Researcher: What surface of the target does this minibinder cover?

Modeller: A patch of helix, strand and loop on a Pseudomonadota HTH asnC-type domain-containing protein. Nothing here has been made or tested; structures and binding effects alike are predictions.

Researcher: The target sequence is: MTAKALDRTDLKILDVLQQDARITNQALGERVALSPSACLARVRALEAKGLIRGYHAHVAVDRIRSATVVLAQVTFKQHALEEFTEFDRRILAMPEVVEASRISGAHDYLLRVIVNDVHHWKDIARLLLGGDYGVEKIVSQFLMDEVKPFSGYPLVATSTDKRGE

The starting binder is: GDDDDEEKFEKLLDLAADLIDKAMKAYKKAGKKGSEALDDLAEVIFSDGPDPKEVLKEAKKLVKELKGVVDDDEYKDMVKKLKKFE

Computed backbone of the complex, before any changes:
């Protein structure tokens, strides 16, 4: 079973959609040199393949409410699989934890947390430390400035075409 | 008693969190990235089983660094609040 390669037009469609997911098929077609109906067909095929995982608004929460962003690195006393499972279940249920990754190195997790203020974070952090998950320490770093927000993945090689079609 | 000590310790942790919050906001307004004193206090209060003496020590260091960063009335209030735990 061989994986089917995306063509250059598919990659360009994905590039454009990463920047403007509300683009019309007419405008997309002008960008990628396809008819609106051909764009629609390609976009639907990419969705059906699972290559577009969803569409979401990027909300400026700091302009809407009090928002403190915490980048939290969590370390466990022991690295038991059972403890990670219970911790995962807990943080998945916490809307304040907007991203979570298990990472290599000195810490076990990196969390991105949105709270009203540091008091709100203290309450959450004490819950995680005291919740019998085996958490030893949480290194809390407070986001001072977001220098380069996420704006999409690089989908086209900059120097060579590494795909033979 | 033990209940009074536990209540006092929780109030100290609340004060420490408040100091971190105010320091972070003051540093952001001043265009500063933060300070070692802020990071040190955060490390202490976000560890398992923080020592009240260490919390107070690190909180005093942070307040001292905020002199001239926060306004004078706010600085004096911070100093006054910390003295309640000495």
């Amino acid at each position: 079973m061989t994986a089917k390669a995306l063509d250059r037009t598919d990659l360009k469609i994905l590039d454009v959609l990463q920047q403007d997911a509300r683009i019309t098929n007419q405008a997309l077609g002008e960008r990628v040199a396809l008819s609106p109906s051909a764009c629609l067909a390609r976009v639907r095929a990419l969705e059906a393949k699972g290559l577009i995982r969803g569409y979401h608004a990027h909300v400026a929460v700091d302009r809407i409410r009090s928002a403190t962003v915490v980048l939290a690195q969590v370390t466990f006393k022991q690295h038991a699989l059972e403890e990670f499972t219970e911790f995962d279940r807990r943080i998945l249920a916490m809307p304040e934890v907007v991203e979570a990754s298990r990472i290599s190195g000195a810490h076990d997790y990196l969390l991105r947390v949105i709270v009203n203020d540091v008091h709100h974070w203290k309450d959450i952090a004490r819950l995680l430390l005291g919740g019998d998950y085996g958490v030893e320490k949480i290194v809390s770093q407070f986001l001072m400035d977001e220098v380069k927000p996420f704006s999409g993945y690089p989908l086209v090689a900059t120097s060579t075409d590494k795909r033979g079609e | 008693g033990d209940d009074d000590d536990e209540e006092k310790f929780e109030k100290l942790l609340d004060l420490a969190a408040d100091l971190i919050d105010k320091a972070m906001k003051a540093y952001k307004k001043a265009g500063k990235k933060g300070s070692e004193a802020l990071d040190d206090l955060a490390e202490v209060i976000f560890s398992d089983g923080p020592d009240p003496k260490e919390v107070l020590k690190e909180a005093k260091k942070l307040v001292k660094e905020l002199k001239g960063v926060v306004d004078d009335d706010e600085y004096k209030d911070m100093v006054k609040k910390l003295k309640k735990f000495e």

Every change is to the binder, and residues numbered above 100 are the target's. Is the binder predicted to be weaker or stronger with lysine 28 to glutamate and isoleucine 45 to leucine?

Modeller: Weaker. Lys28, in the first helix, hydrogen-bonds to the Leu143 backbone and lies against Met144. Glutamate keeps neither contact, perhaps because it is shorter and cannot donate that bond. Position 45 also loses its marginal contact with Arg126.

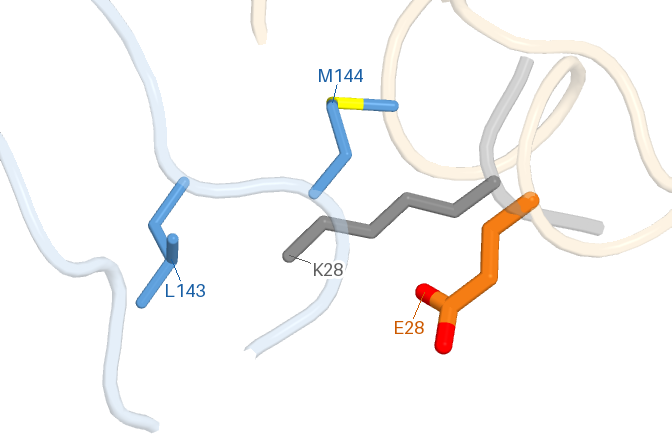
Lysine 28 to glutamate near Leu143 and Met144, with the old side chain gray, the new orange and target residues blue. Each close-up shows one of several predicted models, with close polar atoms joined by dashes; only those that persist from model to model count as bonds in the text.

Researcher: Are alanine 17 to tyrosine and isoleucine 20 to tyrosine a predicted improvement?

Modeller: No, a step backward. Both keep their contacts around Val118, and Tyr17 hydrogen-bonds to Arg126. But the binder's Asp14 loses its salt bridge to Lys122 and its Leu38 leaves Phe142, suggesting that the rings crowd the fit.

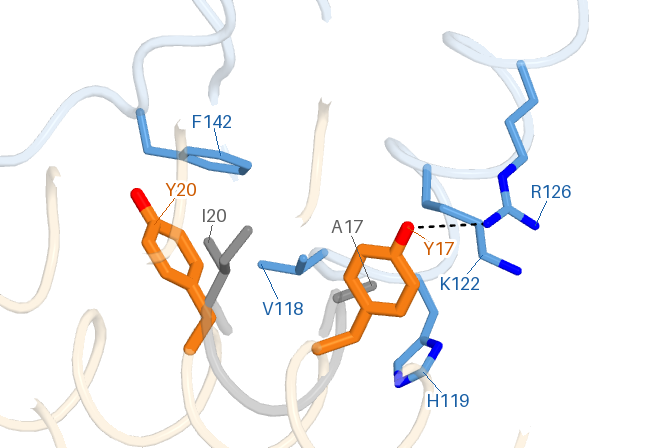
Alanine 17 and isoleucine 20 to tyrosine, near Val118, Arg126 and Phe142.

Researcher: Would you expect leucine 38 to isoleucine and phenylalanine 46 to histidine to loosen the hold?

Modeller: Yes, it loosens, and no reliable binding arrangement emerges. Leu38 normally meets Phe142, while the loop residue Phe46 rests against Trp121, Lys122, Ala125 and Ser140. Polar histidine may suit that partly greasy site poorly.

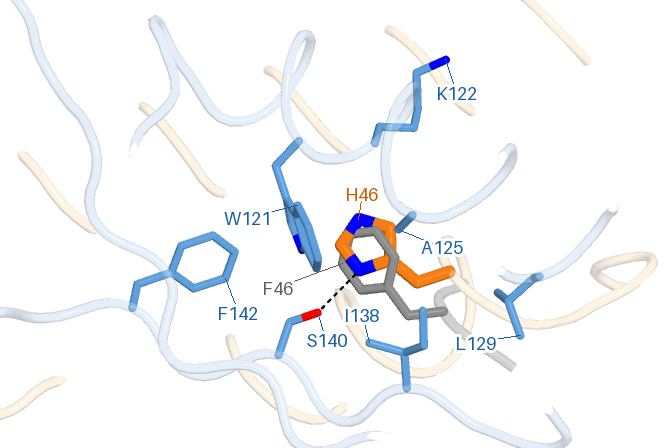
Phenylalanine 46 to histidine, near Trp121, Ala125 and Ile138.

Researcher: Weaker or stronger with aspartate 14 to serine and methionine 24 to phenylalanine?

Modeller: Neither, in the prediction. Serine gives up the Lys122 salt bridge, while Phe24 adds Leu143 to methionine's contacts with the target's Thr68, Phe142 and Met144. Gain and loss may cancel.

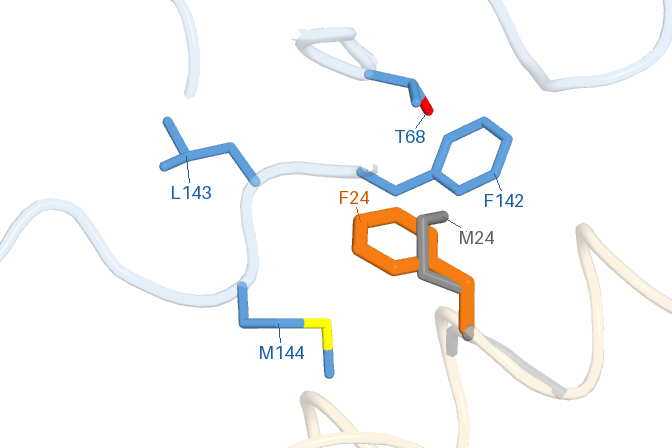
Methionine 24 to phenylalanine, near the target's Thr68, Phe142, Leu143 and Met144.

Researcher: Do leucine 13 to valine and alanine 42 to leucine improve on the best design so far, still the original?

Modeller: No, they are a predicted setback. Val13 settles against Lys122 and Leu42 against Phe142, both firmer contacts than before. However, the binder's Ile20 leaves Phe142, and its Asp21 and Lys28 lose hydrogen bonds to the target backbone.

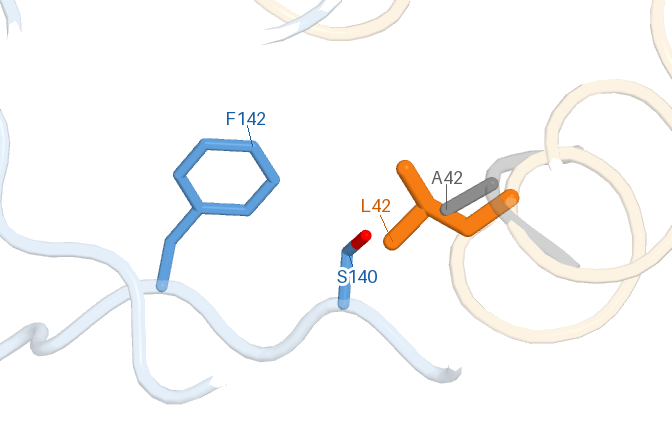
Alanine 42 to leucine, near Ser140 and Phe142.

Researcher: Would aspartate 21 to leucine, lysine 33 to arginine and leucine 38 to phenylalanine loosen the hold?

Modeller: Yes, the modelled hold loosens. Leu21 still touches Val118 but cannot make aspartate's hydrogen bond to its backbone, a plausible cost. Phe38 adds contact with Met144, which position 33 still only grazes.

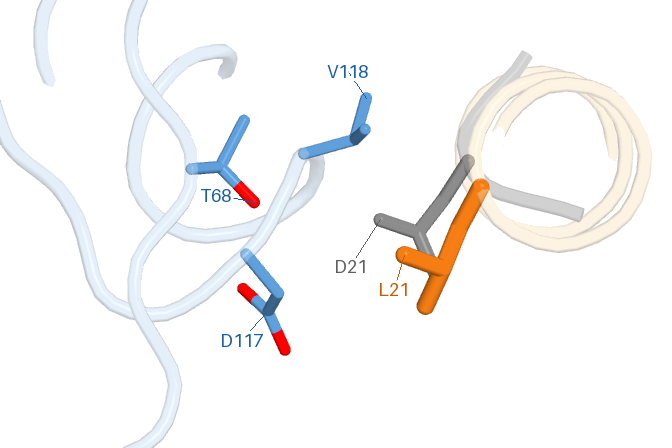
Aspartate 21 to leucine, near Asp117 and Val118.

Researcher: Weaker or stronger with aspartate 18 to threonine and phenylalanine 46 to valine?

Modeller: Predicted stronger, so both carry forward. Thr18 hydrogen-bonds to His119, which aspartate only brushed. Val46 keeps just Ala125 of phenylalanine's partners, while the binder's Ala42 now meets Phe142. A smaller side chain may let the binder settle differently, but the credit cannot be divided.

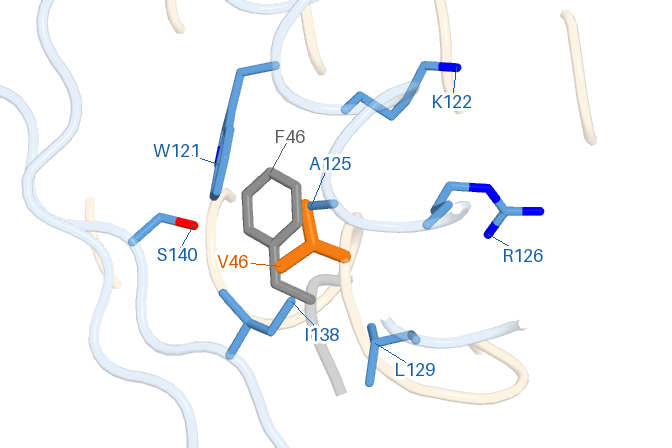
Phenylalanine 46 to valine, near Trp121, Ala125 and Ile138.

Researcher: Are aspartate 21 to tyrosine and glutamate 43 to tyrosine an improvement?

Modeller: No, a large predicted step backward, with no dependable placement on the target. The changes remove Asp21's hydrogen bond to Val118 and Glu43's salt bridge to Lys137, which may both be anchors.

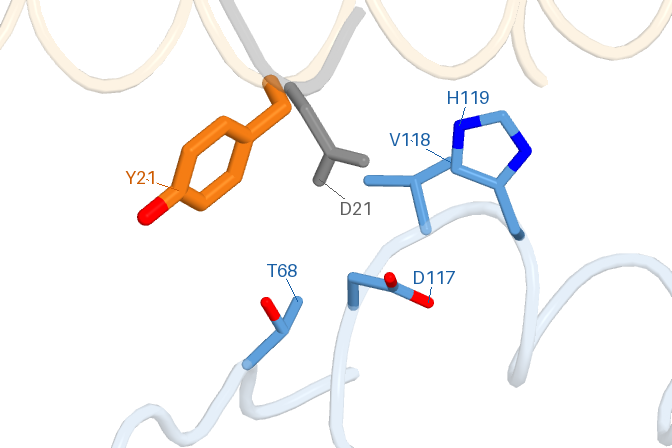
Aspartate 21 to tyrosine, near Asp117, Val118 and His119.

Researcher: Would you expect lysine 28 to tryptophan and valine 46 to tryptophan to loosen the hold?

Modeller: Yes, greatly, and the predicted complex is too uncertain to read. The indole rings may be too bulky where lysine meets Met144 and valine meets Ala125.

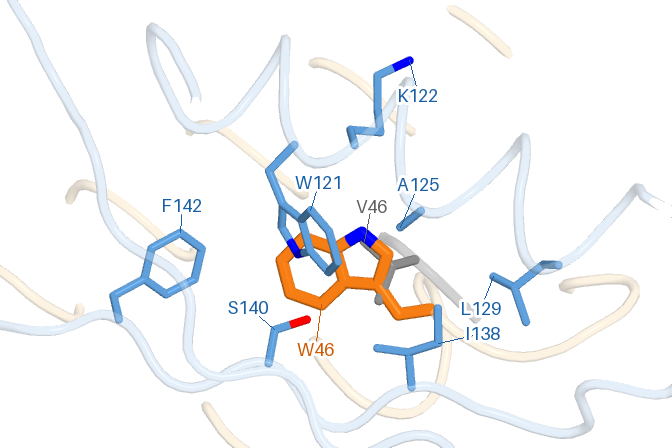
Valine 46 to tryptophan, near Trp121, Lys122 and Ala125.

Researcher: Weaker or stronger with aspartate 5 to glutamate and methionine 24 to isoleucine?

Modeller: Predicted stronger, and both are kept. Position 5 has no lasting target contact either way. Ile24 retains Phe142 and trades the target's Thr68 for Met144, so better hydrophobic packing is the likelier explanation.

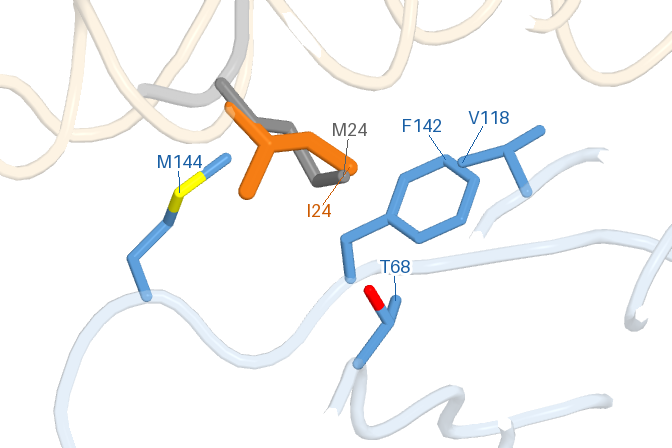
Methionine 24 to isoleucine, near the target's Thr68, Phe142 and Met144.

Researcher: Do aspartate 3 to alanine and aspartate 71 to serine improve on that?

Modeller: No, the prediction is roughly equal, so neither is kept. Neither position engages the target, before or after.

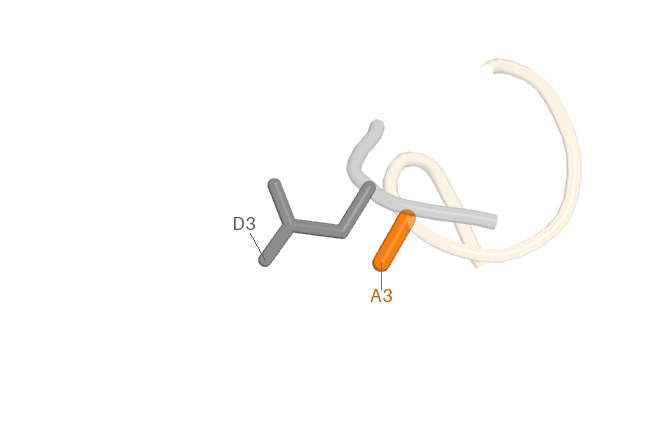
Aspartate 3 to alanine, with no target residue close enough to draw.

Researcher: Would alanine 42 to methionine, glutamate 43 to leucine and valine 46 to tyrosine loosen the hold?

Modeller: Yes, the computed hold is far looser. Met42 stays on Phe142 and Tyr46 recovers the original phenylalanine's contacts, but Leu43 forfeits the Lys137 salt bridge and merely skims Val139. The lost charge pair or the added bulk could be responsible.

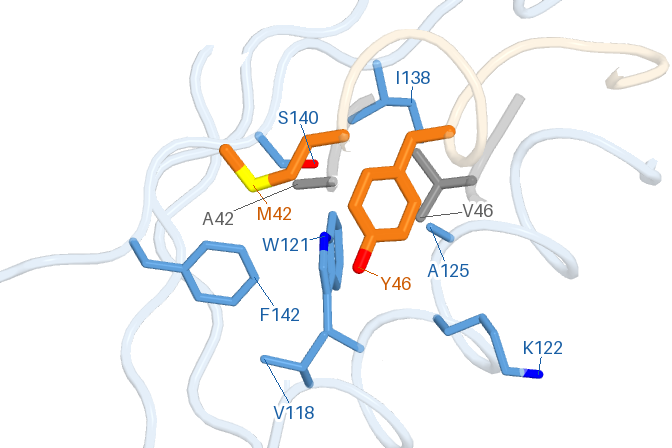
Valine 46 to tyrosine and alanine 42 to methionine, near Trp121, Ala125 and Phe142.

Researcher: Weaker or stronger with alanine 17 to glutamine and aspartate 48 to asparagine?

Modeller: Predicted much weaker. Gln17 reaches Lys122 and hydrogen-bonds to His119, but the binder's Asp14 and Thr18 lose their contacts with that histidine, so glutamine may displace its neighbours. Position 48 stays at the fringe of Leu129.

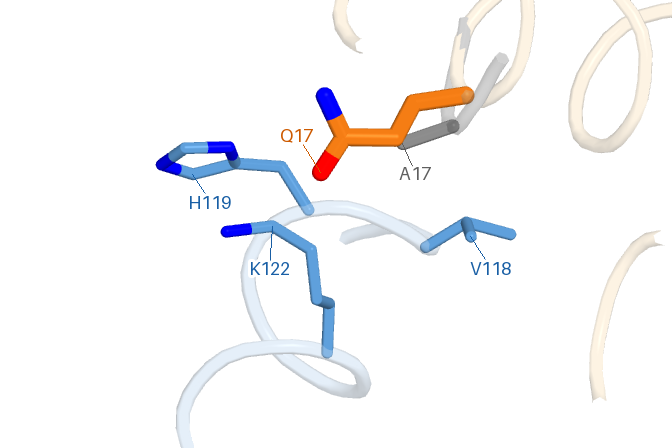
Alanine 17 to glutamine, near Val118, His119 and Lys122.

Researcher: Are lysine 28 to tryptophan and leucine 38 to valine an improvement?

Modeller: No, a large predicted setback. Trp28 adds Asp145 to its Met144 contact and Val38 stays on Phe142, but the binder's Ile24 loses Met144. These contacts hardly explain so large a drop.

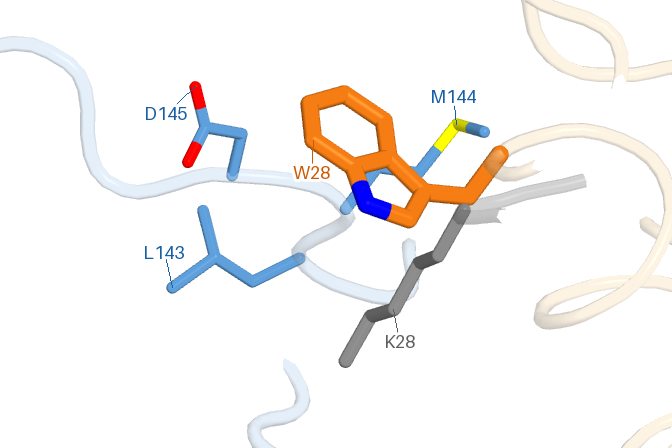
Lysine 28 to tryptophan, near Leu143, Met144 and Asp145.

Researcher: Would you expect lysine 32 to proline, serine 47 to valine and aspartate 48 to lysine to loosen the hold?

Modeller: No, they tighten it, and all these loop changes carry forward. Pro32 sits against Met144 and Asp145, where lysine had only a glancing contact. Lys48 lies along Leu129 and hydrogen-bonds to the Val135 backbone, which aspartate could not do with its side chain. Val47 stays peripheral. The binder also gains salt bridges from Glu10 to Arg126 and Asp14 to Lys122. No single change can claim the gain.

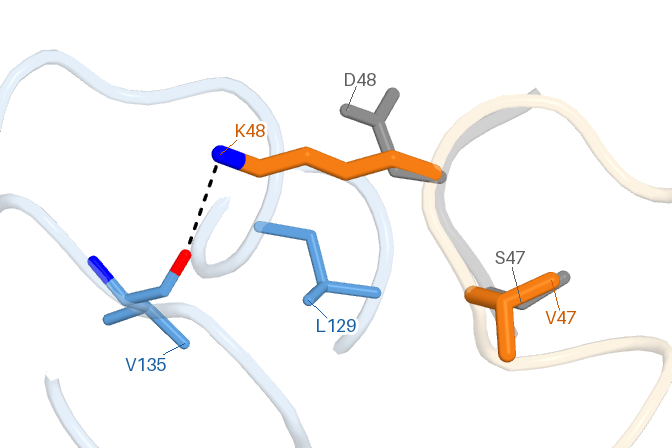
Aspartate 48 to lysine and serine 47 to valine, near Leu129 and Val135.

Researcher: Weaker or stronger with aspartate 14 to asparagine, aspartate 21 to isoleucine and aspartate 39 to phenylalanine?

Modeller: Predicted much weaker, with no trustworthy bound arrangement. Asp39 is only marginally near Ser140, so losing Asp14's charge pairing with Lys122 and Asp21's hydrogen bond to Val118 seems the likelier cause.

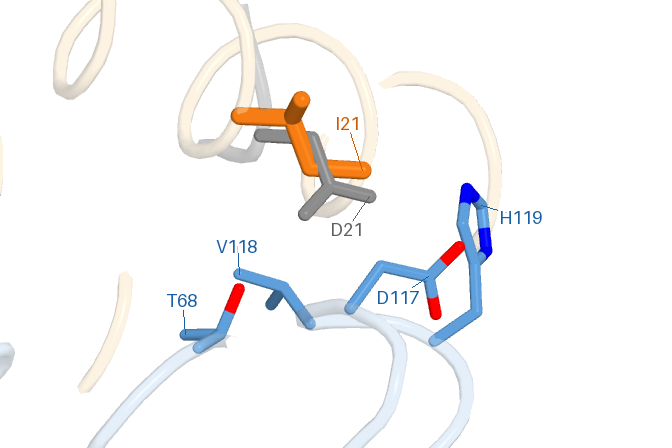
Aspartate 21 to isoleucine, near Asp117, Val118 and His119.

Researcher: Do phenylalanine 9 to leucine and alanine 59 to glycine improve on the best design so far?

Modeller: No, they are predicted to be about level and are not kept. Neither helical position has a persistent target contact in either form.

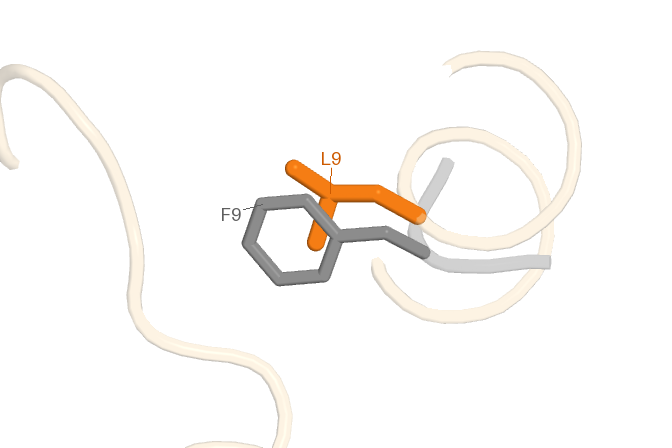
Phenylalanine 9 to leucine, with no target residue close enough to draw.

Researcher: Which design is best overall?

Modeller: The one carrying Glu5, Thr18, Ile24, Pro32, Val46, Val47 and Lys48. It is predicted to bind far better than the start, with a confidently modelled interface.

Its sequence is: GDDDEEEKFEKLLDLAATLIDKAIKAYKKAGPKGSEALDDLAEVIVVKGPDPKEVLKEAKKLVKELKGVVDDDEYKDMVKKLKKFE

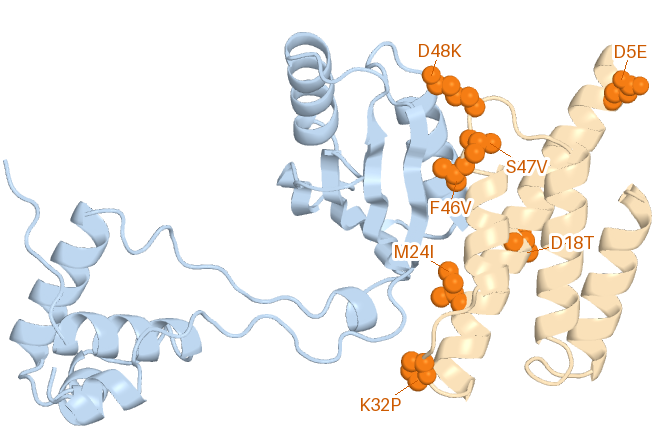
The final complex, with the target pale blue, the binder pale orange and side chains that differ from the start as orange spheres.

Researcher: What does this target want from a binder?

Modeller: The predictions favor compact hydrophobic side chains at the centre. The binder's Ala17 and Ile20 cover Val118, while Ile20, Ile24, Leu38 and Ala42 surround Phe142. Ile24, Lys28 and Pro32 meet Met144, and Val46 meets Ala125 and Ile138.

Around that, they favor acidic residues at binder positions 10, 14 and 43, facing Arg126, Lys122 and Lys137, and hydrogen bonds from Thr18 to His119 and Lys48 to the Val135 backbone. Asp21 appears worth keeping for its bond to the Val118 backbone, despite the like charge of Asp117 nearby.

They disfavor designs that enlarge Ala17, Ala42 or Val46, put tryptophan or glutamate at 28, or replace Asp21 or Glu43 with hydrophobic or aromatic residues. Since the changes always come in groups, each of these preferences is an inference.